The target is the bacterial mercuric resistance operon regulatory protein.

Target sequence: MRTSELAGQAGVNTETLRYYERRGLLTQPPRTPGGYRDYPPSTVELLRFIKRAQELGFTLDEIEELLHLDNGGPDACDAARALAEHRRADLEARIRDLQRMHDSLADLVATCDLPRADRNCALLEAIDHRPEATR

Starting nanobody, numbered sequentially along the chain: QVQLAESGGGLVQPGGSLRLSCSASGGVFRLYTMGWYRQAPGKQRELVASIGGGSYGETNYADSVKGRFTISRDNVEKRVYLEMNNLKPEDTAVYYCNAELTGREYWGQGTQVTVSS

Modelled complex:
Amino acid sequence: MRTSELAGQAGVNTETLRYYERRGLLTQPPRTPGGYRDYPPSTVELLRFIKRAQELGFTLDEIEELLHLDNGGPDACDAARALAEHRRADLEARIRDLQRMHDSLADLVATCDLPRADRNCALLEAIDHRPEATR
Amino acid sequence: QVQLAESGGGLVQPGGSLRLSCSASGGVFRLYTMGWYRQAPGKQRELVASIGGGSYGETNYADSVKGRFTISRDNVEKRVYLEMNNLKPEDTAVYYCNAELTGREYWGQGTQVTVSS
Repeated sequence: MRTSELAGQAGVNTETLRYYERRGLLTQPPRTPGGYRDYPPSTVELLRFIKRAQELGFTLDEIEELLHLDNGGPDACDAARALAEHRRADLEARIRDLQRMHDSLADLVATCDLPRADRNCALLEAIDHRPEATR
Repeated sequence: QVQLAESGGGLVQPGGSLRLSCSASGGVFRLYTMGWYRQAPGKQRELVASIGGGSYGETNYADSVKGRFTISRDNVEKRVYLEMNNLKPEDTAVYYCNAELTGREYWGQGTQVTVSS
């Protein structure tokens, strides 16, 4: 299977596929006599797994670990579970950050509800007087 | 981390049949390329058969075993099999189960197959 066909079937672009290869997430494919990569068809399902795991927030190093985990043992904390709990904790922190940002904007919007003697927009003045992220 | 265990080897007469089994634990089994390799005394280990992961399950065979050997897998039970028919003395070797994904390989301990009168 050629690079473009594989990328299309897996739902990734060819640059993403080459990035995964450079990161060591694909077995190096055999080459045709013309020197083209000839990927096994089974590579489609591997790429779909990697893509889905990235969408959940796993890093490529964590995905490689997930693919090779010992997930047996009746009393062991599953290493896959540990990685997933770490991702869940990270997402919870991000939700808290987004909530703070939402609340900050709600406070700024509320400044537009205060009575004013002139017709100036308090929201625009609050934004104008705040330091903004450079560049 | 992936662990492989072979079984089903033994002594058989020329023209006989054996079925090798390999059990796997760890990893995302259905994604792995599974294979059987063999090594006779004084020779290099050689690929006998491989079967790809996922729904495709593409198979490859060494020319010396085509039409006589069949590789298969059971993703539910996490097993791979090698059906060996019309066995010949030159098939005598230690047979190894192999699993490969992302350039990493895992090997079993091997099982002896002896084809002799």

All structures and binding effects described here are computational predictions, with no experimental measurement behind them.

Round 1 makes R104D in CDR3, and the variant ranks far lower than the starting design. The binder's Arg104 forms a salt bridge with target Glu64 and rests against target His68. The mutant has no reliable modelled pose, plausibly because aspartate is short and brings a negative charge toward Glu64.

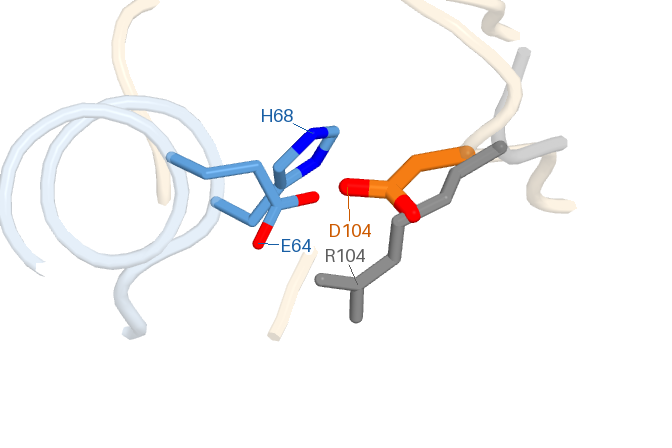
R104D overlaid on the earlier pose near target Glu64 and His68, with the old side chain gray, the new one orange and target residues blue. Each close-up shows one of several predicted models, with close polar atoms joined by dashes; a bond that most other predictions lack is treated as absent in the text.

Round 2, G53M+L101V, increases predicted affinity and becomes the incumbent. In CDR2, Gly53 only grazes target Ser42, whereas Met53 makes a backbone hydrogen bond to it and packs against target Ser42, Glu45 and Leu46. In CDR3, the smaller Val101 keeps target Leu46 but gives up Leu67.

Elsewhere, binder Leu31 picks up that Leu67, and binder Glu58 reaches target Pro40. Binder Val28 loses its contact with target Phe49 and its backbone hydrogen bond to Leu67, and binder Tyr32 stops packing against target His68. The surface that methionine covers may outweigh these losses, although neither mutation is tested alone.

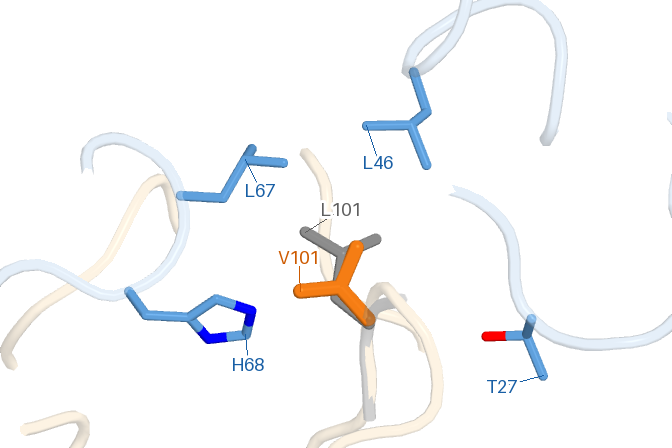
L101V with target Thr27, Leu46, Leu67 and His68.

In round 3, M53Q+T102R is expected to be a much weaker binder than the incumbent. Glutamine puts a polar amide where Met53 meets target Leu46. Arginine is much longer than Thr102, which fits against target Leu25 and hydrogen-bonds to target His68. Either change could explain why no dependable pose emerges.

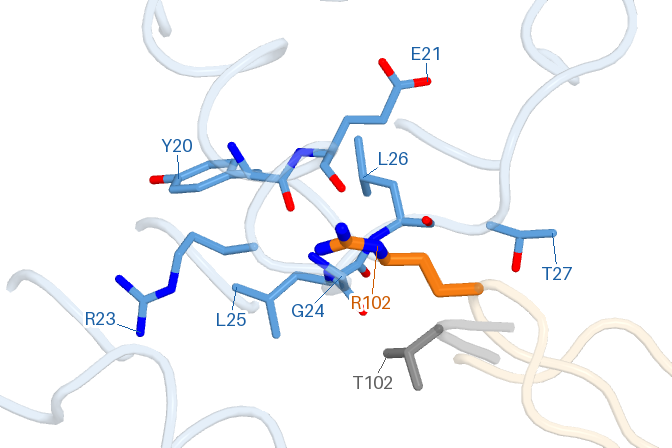
T102R overlaid on the earlier pose, with target residues including Gly24, Leu25 and Thr27.

Predicted affinity decreases sharply with G27L+E58F in round 4. Gly27 in CDR1 hydrogen-bonds through its backbone to target Leu69 and Asn71, a close approach that may leave little room for leucine. Phenylalanine cannot replace the side-chain hydrogen bonding of Glu58 to target Ser42. The variant's placement is uncertain, so both explanations are tentative.

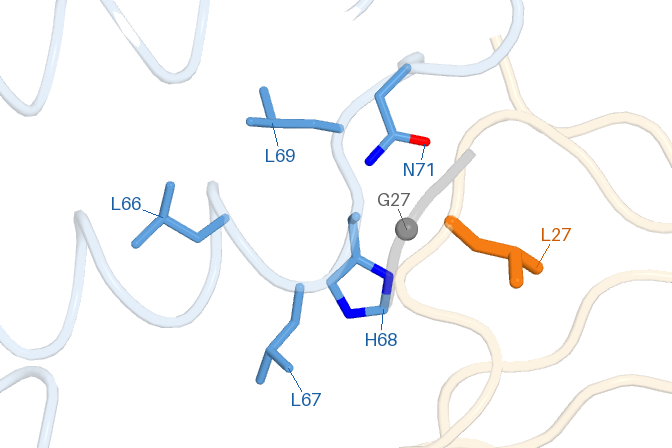
G27L overlaid on the earlier pose, with target residues including Leu67, Leu69 and Asn71.

Round 5 brings V28I+Y56K, which ranks higher and takes over as the incumbent. Val28 in CDR1 touches target Leu67, and isoleucine, one carbon larger, reaches target Phe49 as well. Neither tyrosine nor lysine at binder position 56 holds a steady contact at this stage. Fuller hydrophobic packing is a plausible reason, but a contribution from Lys56 cannot be excluded.

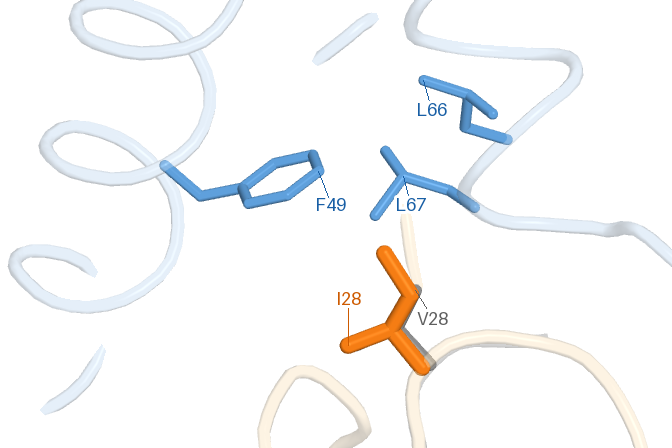
V28I with target Phe49, Leu66 and Leu67.

Y32P, in round 6, ranks far below the incumbent. Tyr32 in CDR1 hydrogen-bonds to target His68 and to the backbone of target Leu67. Proline lacks the hydroxyl and restricts the loop's backbone, which probably explains why the variant cannot be placed with confidence.

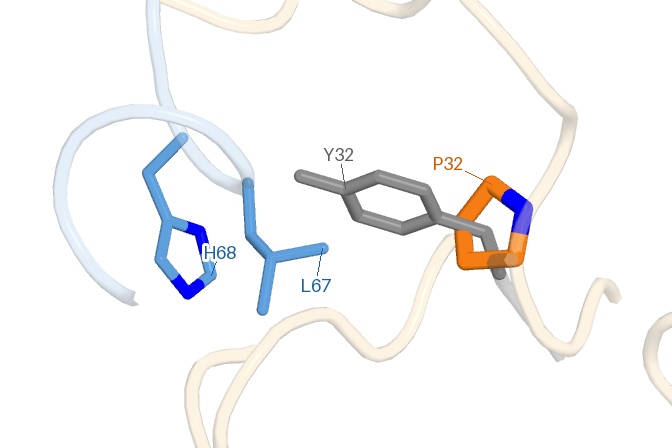
Y32P overlaid on the earlier pose near target Leu67 and His68.

Round 7 tests G26Y+G103K, and predicted affinity decreases greatly. Binder Gly26 skims target Leu69, Asp70 and Asn71, and tyrosine merely brushes Leu69 and Asn71. In CDR3, Lys103 trades the glycine's backbone hydrogen bond to target Thr27 for packing against target Gly24. Binder Tyr32 also loses its bond to target His68, so the cost may lie in lost hydrogen bonding.

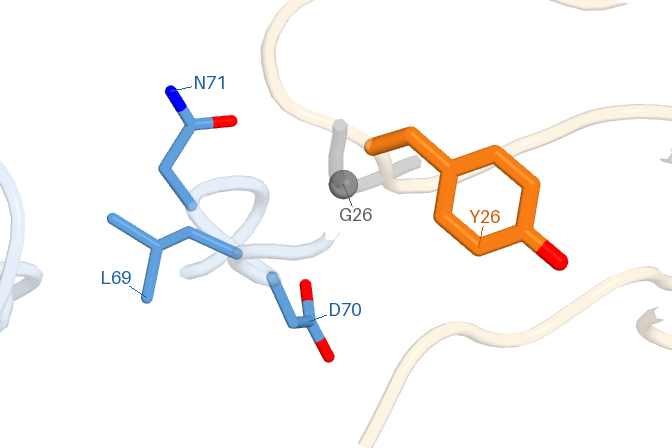
G26Y with target Leu69, Asp70 and Asn71.

With Y32Q+E58N, round 8 is expected to give a far weaker binder. Both replacements can hydrogen-bond, yet no convincing pose is found. Being shorter, Gln32 may fail to reach target Leu67 and His68, and Asn58 may miss target Pro40, Pro41 and Ser42, all of which the incumbent's Glu58 contacts.

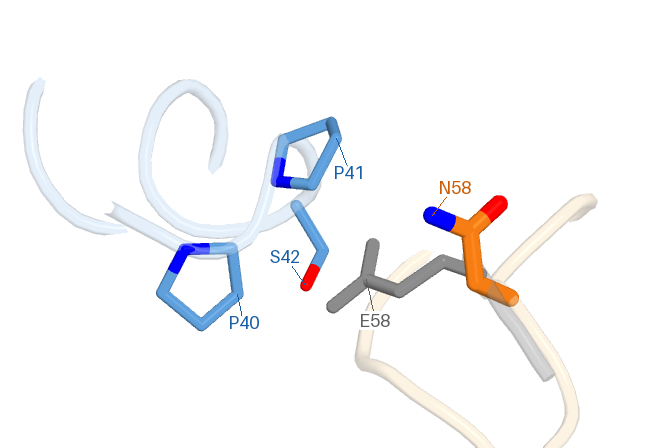
E58N with target Pro40, Pro41 and Ser42.

Round 9 introduces G54P, which ranks much lower. Gly54 in CDR2 has only marginal contact with target Glu45, so contacts do not explain the absence of a reliable pose. The loop may need a backbone shape beside binder Met53 that proline cannot adopt.

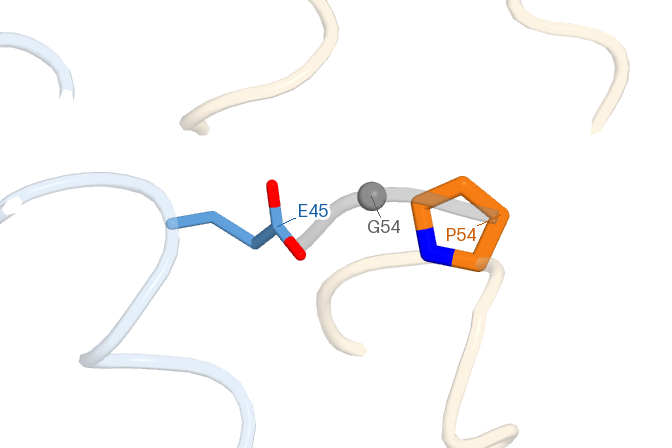
G54P overlaid on the earlier pose near target Glu45.

V101N+G103S in round 10 strongly decreases predicted affinity, and the binding mode becomes uncertain. Asparagine puts a polar group where Val101 meets the hydrophobic target Leu46. Serine may alter the loop shape that lets the Gly103 backbone bond to target Thr27. The two effects cannot be separated.

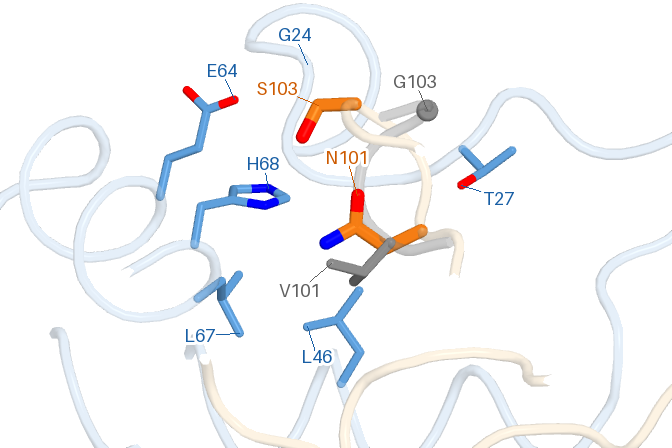
V101N+G103S overlaid on the earlier pose, with target residues including Thr27, Leu46 and Leu67.

Round 11 is Y106W, and it ranks far lower. Tyr106 in CDR3 both packs against and hydrogen-bonds to target His68, while tryptophan keeps only the packing. Binder Tyr32 also loses its bond to His68, and binder Leu31 loses target Leu67. The larger ring seems to disturb its neighbours despite the similar aromatic chemistry.

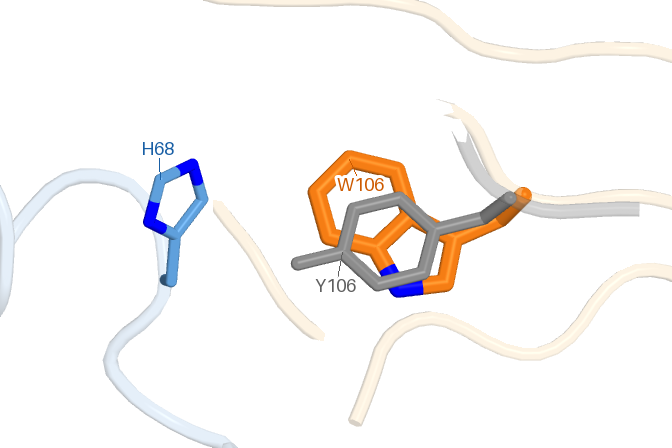
Y106W with target His68.

In round 12, Y32Q+E58I is expected to be a much weaker binder, and it has no trustworthy pose. Isoleucine might suit target Pro40 and Pro41, but its side chain cannot hydrogen-bond to target Ser42. The loss of binder Tyr32, partner of target Leu67 and His68, is shared with round 8, so neither round isolates the value of binder Glu58.

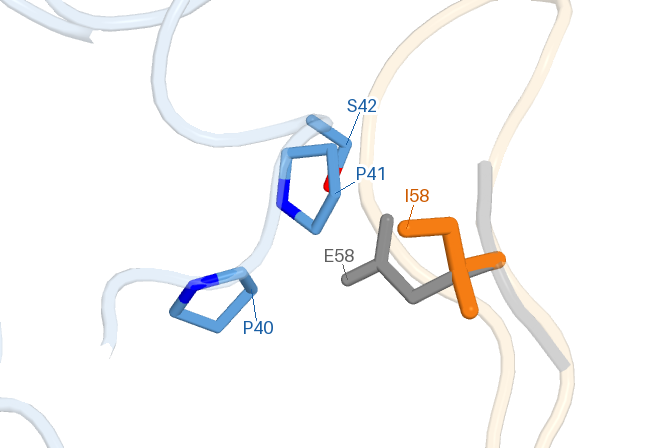
E58I overlaid on the earlier pose near target Pro40, Pro41 and Ser42.

Round 13 pairs G26E+V101I, with a large decrease in predicted affinity. Unlike glycine, Glu26 places a negative charge near target Asp70. Ile101 switches from target Leu46 to Leu67, while binder Ile28 and Leu31 both lose Leu67 and binder Gly27 loses its backbone bond to target Leu69. Charge repulsion, crowding at Leu67 or both may be displacing CDR1.

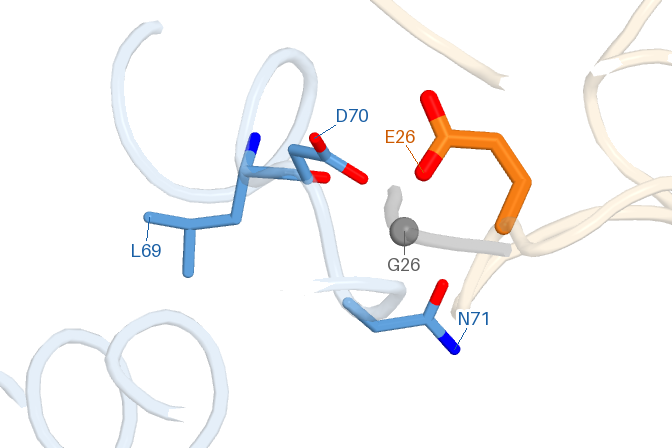
G26E with target Leu69, Asp70 and Asn71.

I28W ranks far lower in round 14. Tryptophan retains isoleucine's packing against target Phe49 and Leu67 and adds a hydrogen bond to the backbone of target Leu66. However, binder Tyr32 again loses its bond to target His68, suggesting that the extra bulk costs more than the new bond returns.

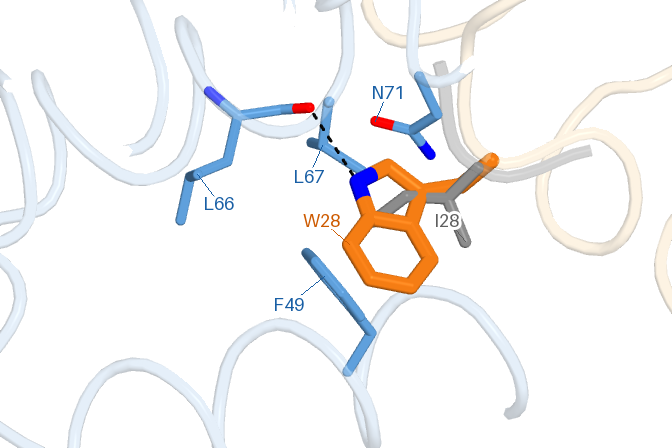
I28W with target Phe49, Leu66, Leu67 and Asn71.

Round 15 makes G26L, which is expected to be a stronger binder and becomes the incumbent. Like glycine, Leu26 only skims target Leu69, Asp70 and Asn71, so its own contacts do not explain the gain. Binder framework residue Val2 now packs against Asp70, which hints at an indirect effect on the nanobody's N-terminus.

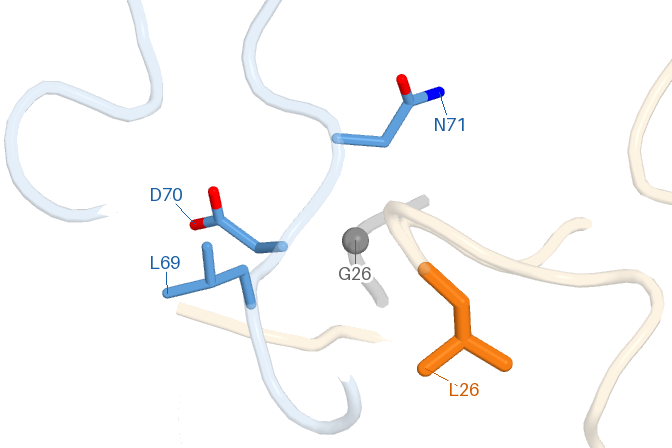
G26L with target Leu69, Asp70 and Asn71.

In round 16, L26N+T102N decreases predicted affinity steeply and leaves no well-defined pose. It replaces the leucine just gained, along with the threonine that contacts target Leu25 and His68. Asn102 can still hydrogen-bond, but it lacks the methyl group that probably suits Leu25. Either mutation could be responsible.

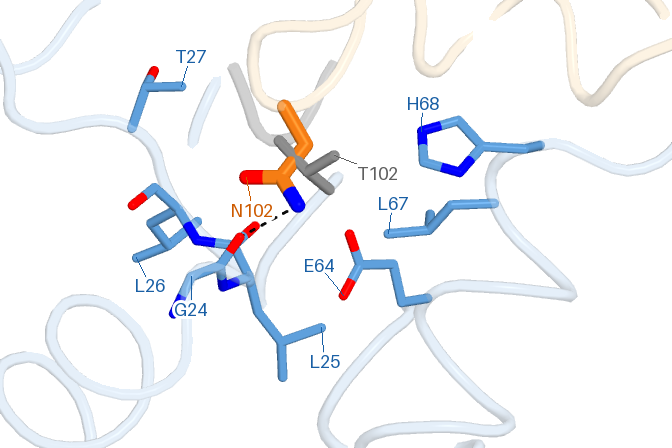
T102N with target residues including Leu25, Thr27, Glu64 and His68.

Round 17, Y32Q+G54R, ranks far below the incumbent and cannot be placed reliably. It removes the tyrosine that bonds to target Leu67 and His68, and puts a long side chain where Gly54 grazes target Glu45. Arginine could in principle pair with that acid, but any such benefit is hidden in this combination.

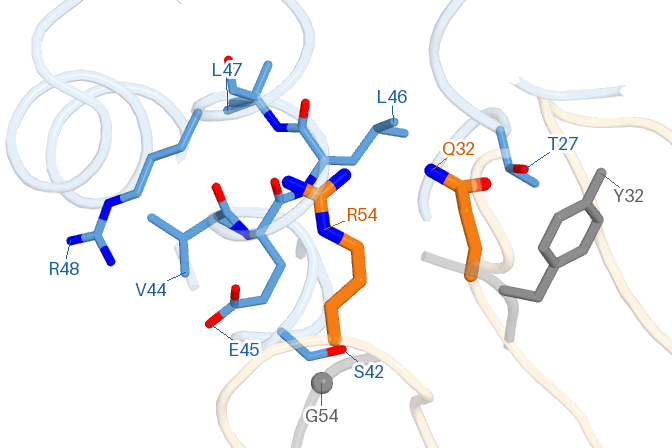
Y32Q+G54R overlaid on the earlier pose, with target residues including Ser42, Glu45 and Arg48.

The best design is the round 15 incumbent, G26L+V28I+G53M+Y56K+L101V, which ranks far higher than the start.

Final sequence: QVQLAESGGGLVQPGGSLRLSCSASLGIFRLYTMGWYRQAPGKQRELVASIGMGSKGETNYADSVKGRFTISRDNVEKRVYLEMNNLKPEDTAVYYCNAEVTGREYWGQGTQVTVSS

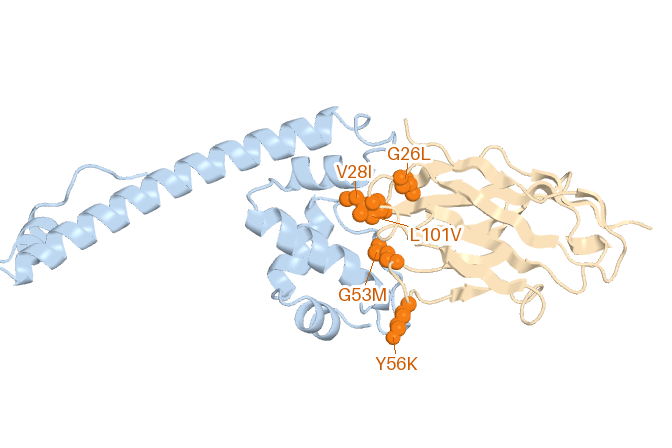
The final complex, with the target pale blue, the binder pale orange and side chains that differ from the start as orange spheres.

The predictions favor medium-sized hydrophobic side chains over target Leu46, Phe49 and Leu67, supplied by binder Ile28, Leu31, Met53 and Val101. They also favor hydroxyl groups around target His68, from binder Tyr32, Thr102 and Tyr106. Every variant that replaces Tyr32 or loses its bond to His68 ranks far lower.

Around this core, the preferred model pairs binder Arg30 with target Glu45, binder Glu58 with target Ser42, and binder Glu100 with target Thr27. The binder also keeps Arg104, does better with leucine than glycine at 26, and retains glycines at 27, 54 and 103, although 27 and 103 are changed only alongside other positions.

In the binder, the predictions argue against proline at 32 or 54, tryptophan at 28 or 106, and aspartate at 104. Paired mutations suggest, less firmly, avoiding polar amides at 53 and 101 and a negative charge beside target Asp70.